User: The target is nicotinate-nucleotide adenylyltransferase from Bacteroidota.

Target sequence: MKQVKSFLLLGVLIAGAATHSMAQDEKTLPEVRVIANTYKYLRAVDNKDMPPPVKLLERKAAEYDIKNSEYYDDDNVTYYVSFYLPEGFVLAVYDQDGKLLRTAERYKNIALPPAITKAVGKRYPNWSISKDVYLVTYEDASGAKRDYKLILQNGSKRIRAKLNEEGTFLD

Starting minibinder: EEEEDEELEELLKKFGGLGPDDLFKLILQSDDDDFDSPEFFLELLLAAAKGNNVNVVEVREEYDEDSDAEIEIIIFSERKDQ

Structure prediction before any mutation:
């Protein structure tokens, strides 16, 4: 019984514009490069262990069509679009053709994959994880990288730890 | 009053001259709990944009039917003459 979905859709994902039928010379094939770039991004960042908010924001960043948006302007060369939920956010950078160039993501207090919790339990057996931050960076040239920043607590003592996605500590 | 938000003013002093690429470093490297807040990150984005030749467009809410979630979306852009 959700009756508010229409107005939210109008804010960003205006699908009303037919694809640009303007300049019809497809010498560069920019639309093909954007589609291929989107698949490359999603394959790089997709992680089956991540909860819905992470997957949602990554999908929104991949699907966002700045070139056909109401915010597009031929005088602009780069667009920075950020997508927010209470759990975290994605900052995405697109060029003037709509190609996704890079992203950075930060999420707080998500459920940690077993590789992370096991590594922490092994190295810090008497400590608990009081806070976690999930970080993802993507660049078209280098692909995706995932890291975790943790705050561990033992009584009144707190320490910070950073791990990669394999559970290796990054001191 | 409270509008001279000490943290915001300090951010503007430190980050007002930052380029957009510096935002990526802050997102990935900061241990500051304030970066967990979307509102704080928005203020940081605006401070960086103020120091650069960019247009800021703010679009605040989008409802996603599949996830039953509201998403805030903020857009800014760099112009040709950097």
């Amino acid at each position: 019984m959700k009756q508010v979905k229409s107005f939210l859709l109008l804010g960003v994902l205006i699908a009303g514009a037919a694809t640009h039928s303007m300049a019809q010379d497809e010498k560069t094939l920019p639309e093909v490069r954007v589609i291929a770039n989107t698949y490359k991004y999603l394959r790089a960042v997709d992680n089956k262990d991540m909860p819905p908010p992470v997957k949602l924001l990554e999908r929104k960043a991949a699907e966002y069509d700045i070139k056909n948006s109401e915010y597009y302007d031929d005088d602009n060369v780069t667009y920075y679009v950020s997508f927010y939920l209470p759990e975290g956010f994605v900052l995405a950078v697109y060029d003037q053709d709509g190609k996704l160039l890079r992203t950075a993501e930060r999420y707080k207090n998500i459920a940690l994959p077993p590789a992370i919790t096991k590594a922490v339990g092994k190295r810090y057996p008497n400590w608990s994880i009081s806070k976690d931050v999930y970080l993802v960076t993507y660049e078209d040239a280098s692909g995706a990288k995932r890291d975790y920043k943790l705050i561990l607590q033992n009584g009144s003592k707190r320490i910070r730890a950073k791990l990669n996605e394999e559970g290796t500590f990054l001191d | 009053e409270e509008e001279e938000d000490e943290e915001l003013e300090e951010l503007l002093k430190k980050f007002g001259g930052l380029g957009p690429d510096d935002l990526f470093k802050l997102i990935l490297q900061s241990d500051d709990d304030d970066f967990d807040s979307p509102e704080f990150f928005l203020e940081l984005l605006l401070a960086a944009a103020k120091g650069n030749n960019v247009n800021v467009v703010e679009v605040r809410e989008e409802y996603d039917e599949d996830s039953d979630a509201e998403i805030e979306i903020i857009i800014f852009s760099e112009r040709k003459d950097q």

Model: Every structure and effect described here comes from computational prediction, not measurement.

User: Would mutating the binder's isoleucine 27 to leucine and glutamate 78 to alanine give me a better binder?

Model: No, a predicted equivalent, so the starting design remains the template. Helical Leu27 keeps target Phe89 and a backbone bond to Arg106 but loses Leu91 and Ala104. Ala78 loses target Tyr80 while preserving backbone pairing with Val77 and Thr78.

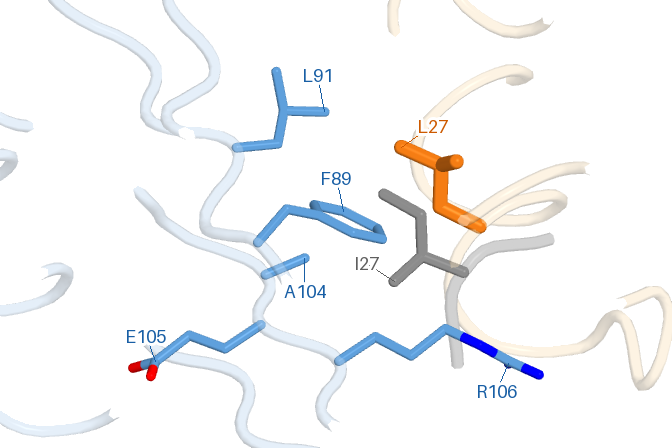
Isoleucine 27 to leucine near target Phe89 and Leu91, with the old side chain gray, the new orange and target residues blue. Throughout, dashed lines are the polar contacts of just the one model drawn; a bond that most other predictions lack is treated as absent in the text.

User: Does the serine 77 to tyrosine mutant show enhanced affinity?

Model: No, predicted affinity is comparable. This second-strand position still touches target Asn76 and Tyr79, and its lost hydrogen bond to Asn76 seems dispensable.

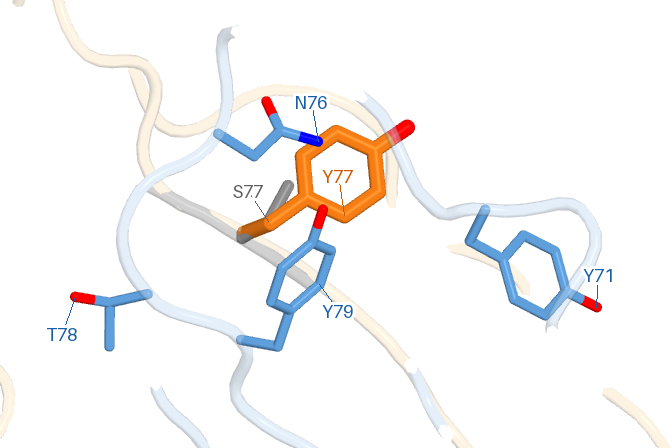
Serine 77 to tyrosine beside target Asn76 and Tyr79.

User: Do glutamate 65 to lysine and isoleucine 73 to glutamate weaken the interaction?

Model: No, the modelled interaction is essentially unaffected. Loop position 65 has no lasting target contact either way, and Glu73 meets target Phe83 as isoleucine does. Binder Arg79 loses its salt bridge to target Asp75.

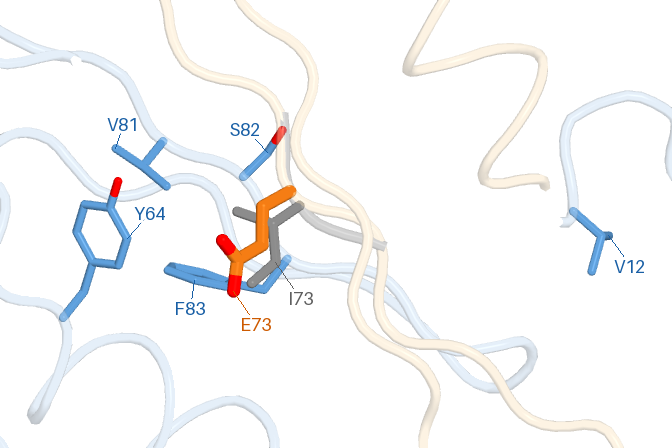
Isoleucine 73 to glutamate beside target Phe83.

User: Could glutamate 78 to histidine boost binding?

Model: No, predicted binding stays level. Like alanine, histidine gives up target Tyr80 but keeps the backbone bonds to Val77 and Thr78, which need no particular side chain.

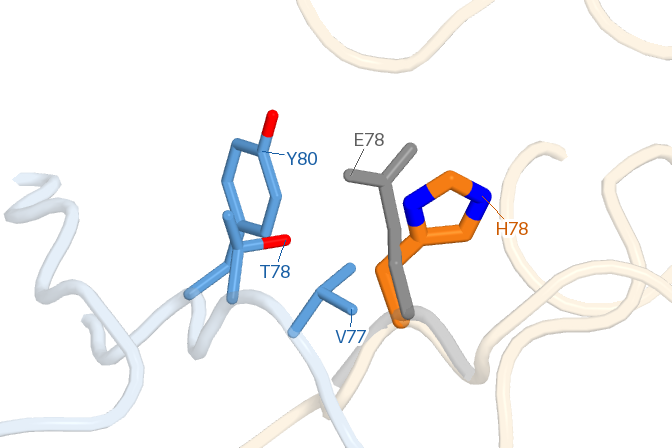
Glutamate 78 to histidine near target Val77, Thr78 and Tyr80.

User: Tell me if glutamate 78 to proline compromises binding.

Model: No, binding is predicted to be intact. Proline lacks an amide hydrogen, and the pairing with target Val77 and Thr78 disappears, as do the bonds from binder Arg79 and Lys80 to target Asp75. The contacts don't explain this tolerance.

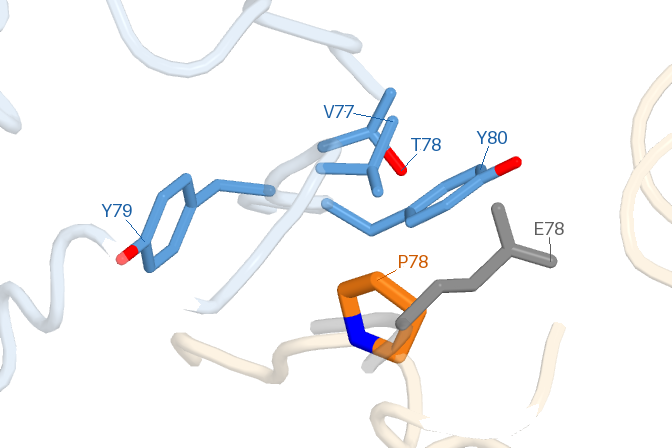
Glutamate 78 to proline near target Val77 and Thr78.

User: Would phenylalanine 41 to leucine with isoleucine 74 to leucine make a better binder?

Model: Yes, a better one by prediction, and it becomes the template. Helical Leu41 retains target Tyr84 and Phe89. Leu74 stays paired with target Ser82 but leaves Tyr84, while binder Ser67 gains target Leu56. Neither mutation can be credited alone.

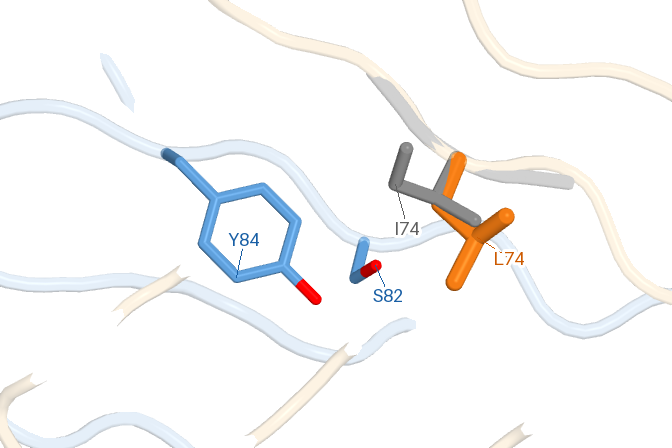
Isoleucine 74 to leucine near target Ser82 and Tyr84.

User: Does glutamate 58 to glycine enhance affinity over that template?

Model: Yes, predicted affinity is enhanced, and the mutation carries forward. This first-strand position largely withdraws from target Tyr71, while binder Leu23 reaches target Leu91 and binder Glu78 reaches Val77. Removing the side chain may let the binder settle differently.

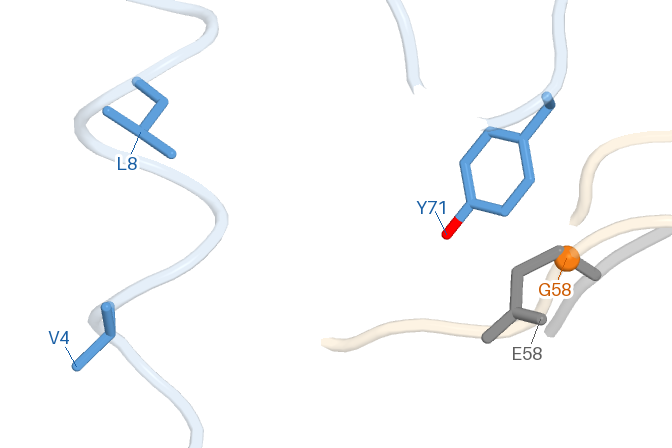
Glutamate 58 to glycine near target Tyr71.

User: Do glutamate 62 to valine and isoleucine 75 to valine weaken the interaction?

Model: Yes, the modelled interaction weakens, so the template stays. Val75 retains target Tyr71 and Val81, but uncharged Val62 cannot keep the salt bridge to target Lys60, a plausible cause. The new Leu91 and Val77 contacts also vanish.

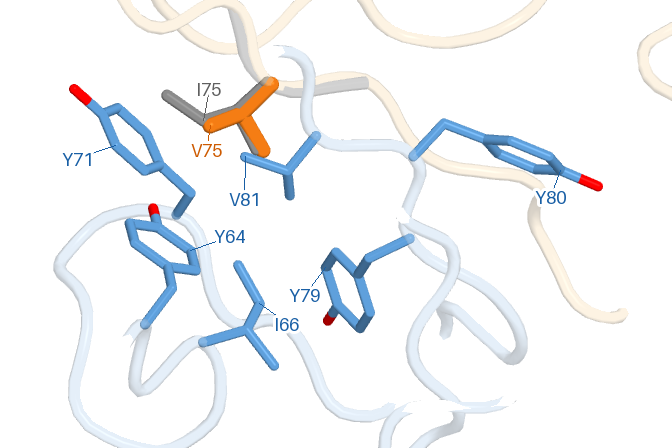
Isoleucine 75 to valine near target Tyr71 and Val81.

User: Could glutamate 72 to asparagine, serine 77 to alanine and arginine 79 to proline boost binding?

Model: Yes, they are predicted to boost it, giving a new template. Along the second strand, Asn72 still pairs with target Tyr84 and Ala77 still touches Asn76 and Tyr79, while Pro79 forfeits the Asp75 salt bridge this template makes. The contacts leave the gain unexplained.

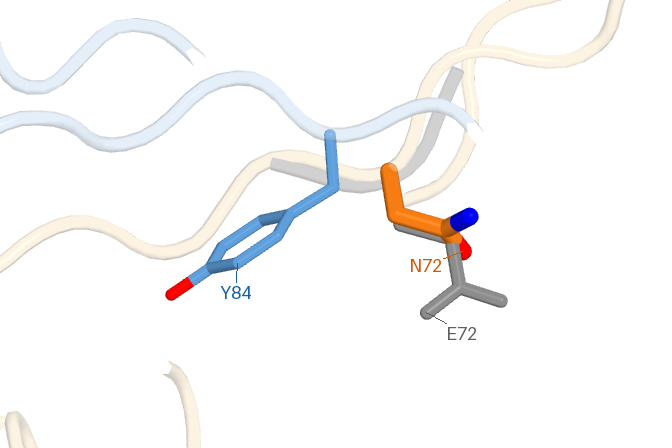
Glutamate 72 to asparagine beside target Tyr84.

User: Tell me if proline 38 to tryptophan compromises binding.

Model: Yes, predicted binding is compromised. Helical Pro38 rests against target Tyr84 and Pro86, and tryptophan extends to Gly88, Phe89, Arg106 and Lys108. However, binder Phe35 and Asp36 lose their contact and salt bridge, respectively, with Arg106. The large ring may displace that loop.

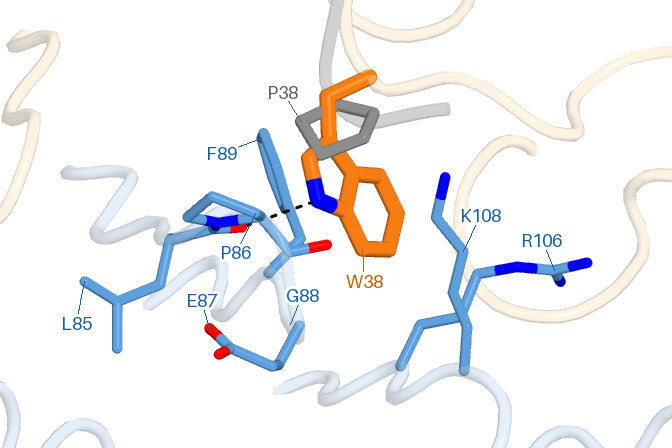
Proline 38 to tryptophan among target Pro86, Phe89, Arg106 and Lys108.

User: Would phenylalanine 24 to methionine, glutamate 39 to arginine and isoleucine 71 to leucine improve the binder?

Model: No, it is predicted to be equivalent. Helical Met24 loses target Leu91 but covers the rest of phenylalanine's patch, including Val93 and Ala104. Position 39 stays off the target, and Leu71 adds target Leu85 to its contacts around Leu56.

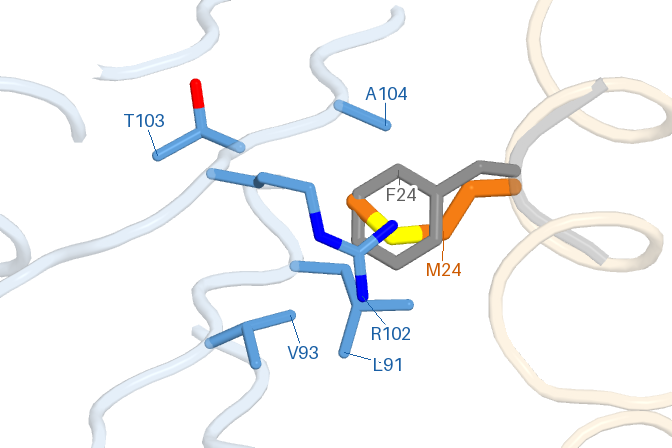
Phenylalanine 24 to methionine near target Leu91, Val93 and Ala104, with the old binder overlaid on the new pose.

User: Does proline 20 to valine with isoleucine 71 to leucine enhance affinity?

Model: No, computed affinity is comparable. Val20 meets target Tyr80 as proline does, and Leu71 trades target Leu57 for Phe83 and Leu85. Both swaps preserve nonpolar contact, which may suffice.

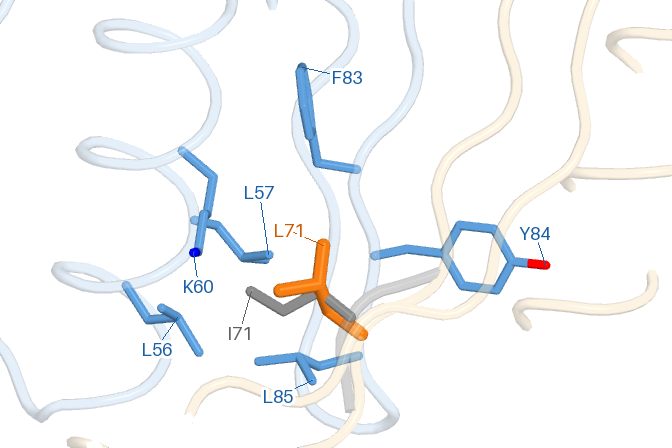
Isoleucine 71 to leucine among target Leu56, Leu57, Phe83 and Leu85.

User: Do aspartate 64 to asparagine and proline 79 to leucine weaken the interaction?

Model: Yes, it weakens in the prediction. Neutral Asn64, on the first strand, loses the salt bridge to target Lys60 and only grazes Leu56. Position 79 remains peripheral, so the lost charge is the likelier cause, though it isn't isolated.

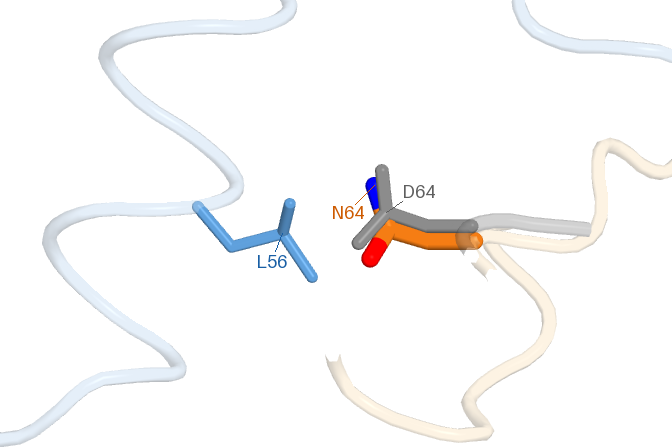
Aspartate 64 to asparagine near target Leu56, with the old binder overlaid on the new pose.

User: Could isoleucine 75 to valine alone boost binding?

Model: No, binding is expected to stay level. The shorter side chain still reaches target Tyr71 and Val81. This points to Val62 in the earlier weakened pair, although the template has since changed.

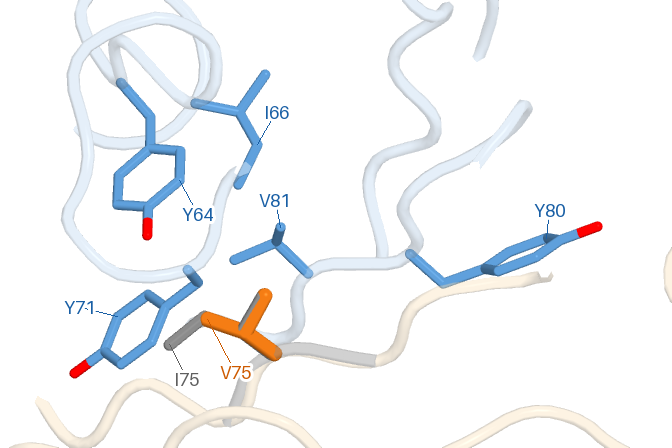
Isoleucine 75 to valine near target Tyr71 and Val81.

User: Tell me if glutamate 78 to phenylalanine with lysine 80 to isoleucine compromises binding.

Model: Yes, predicted binding is severely compromised. Backbone pairing survives, but Phe78 loses the hydrogen bond to target Tyr80, and Ile80 loses lysine's bond to the backbone of target Asp74. Position 78's earlier tolerance suggests that Lys80 matters, or that this acidic loop disfavors both hydrophobic replacements together.

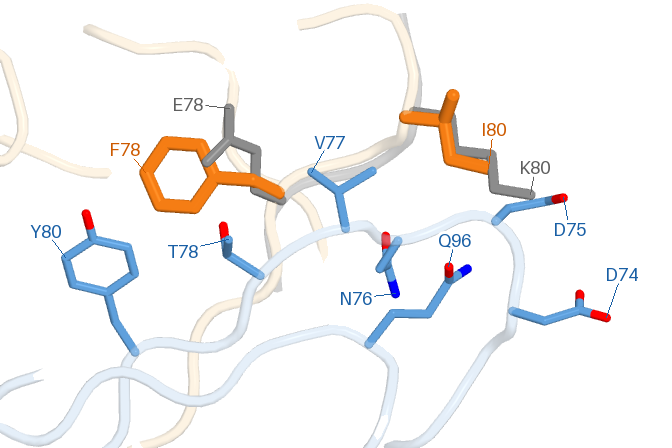
Lysine 80 to isoleucine and glutamate 78 to phenylalanine near target Asp74, Asp75 and Tyr80, with the old binder overlaid on the new pose.

User: Would arginine 60 to glutamate give me a better binder?

Model: No, an equivalent one by prediction. This first-strand position stays against target Tyr71 and adds hydrogen bonds to it and Tyr64, perhaps offset by binder Ile71 leaving target Leu57.

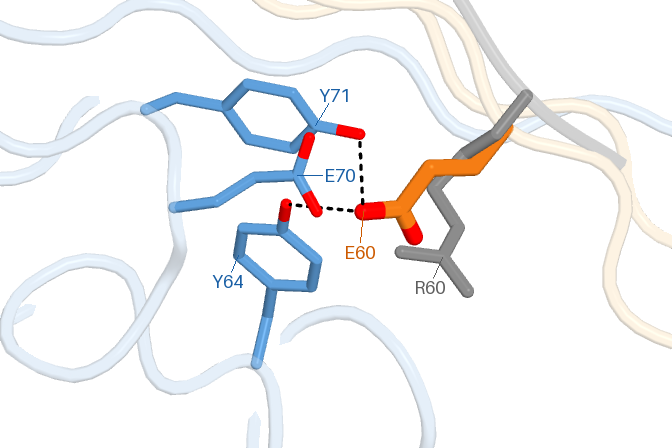
Arginine 60 to glutamate near target Tyr64 and Tyr71.

User: Does proline 20 to valine with leucine 28 to threonine enhance affinity?

Model: Yes, predicted affinity is enhanced, and this mutant becomes the template. On the same helix, Val20 keeps target Tyr80, while the smaller Thr28 keeps Ala104 and releases Thr137. Binder Pro38 gains target Phe89, and binder Val54 gains Tyr80. Val20 brings no gain alongside Leu71, hinting at Thr28 without isolating it.

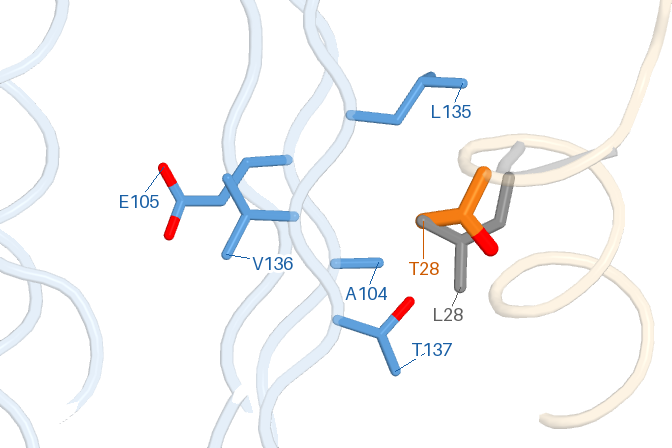
Leucine 28 to threonine near target Ala104 and Thr137.

User: Do aspartate 33 to glutamate and glutamate 39 to arginine weaken the interaction?

Model: No, the computed interaction is essentially unaffected. Loop residue Glu33 loses the salt bridge to target Arg160 but keeps the one to Lys131, which may be enough. Arg39 again makes no stable contact.

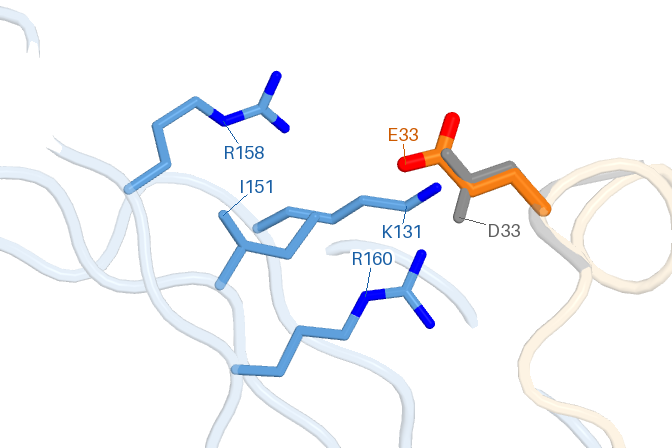
Aspartate 33 to glutamate near target Lys131 and Arg160.

User: Which design is best overall, and what does this target want?

Model: The template carrying Val20, Thr28, Leu41, Gly58, Asn72, Leu74, Ala77 and Pro79 is predicted to bind far better than the start, with a confidently modelled interface.

Final sequence: EEEEDEELEELLKKFGGLGVDDLFKLITQSDDDDFDSPEFLLELLLAAAKGNNVNVVGVREEYDEDSDAEINILIFAEPKDQ

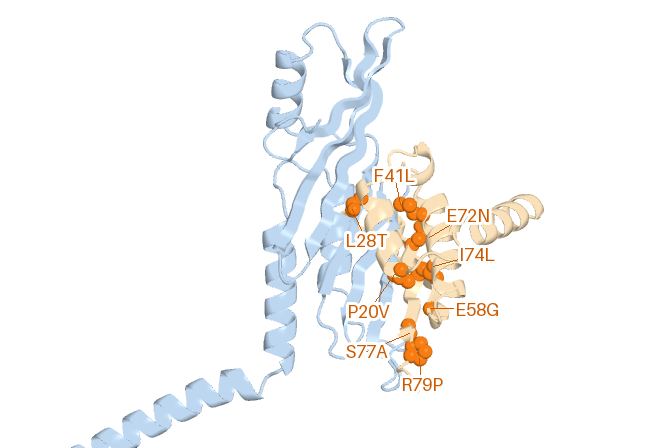
The final complex, with the target pale blue, the binder pale orange and side chains differing from the start as orange spheres.

The predictions favor a binder strand, around positions 72 to 78, paired with the target's backbone from Val77 to Tyr84. Its side chains are fairly forgiving, with aliphatic residues at 71 and 75 suiting target Leu56 and Val81. They also favor nonpolar helical residues at binder 24, 27 and 41 over target Phe89, Leu91, Val93 and Ala104, with compact ones at 28 and 38.

Around this core, the models favor acids at binder 33 and 36 facing target Lys131 and Arg106, acids at 62 and 64 near target Arg59 and Lys60, and lysine at 80 beside target Asp74. Support for the latter positions comes from paired mutations. The predictions disfavor neutralizing 62 or 64, placing tryptophan at 38 despite its extra contacts, and above all making 78 and 80 hydrophobic together.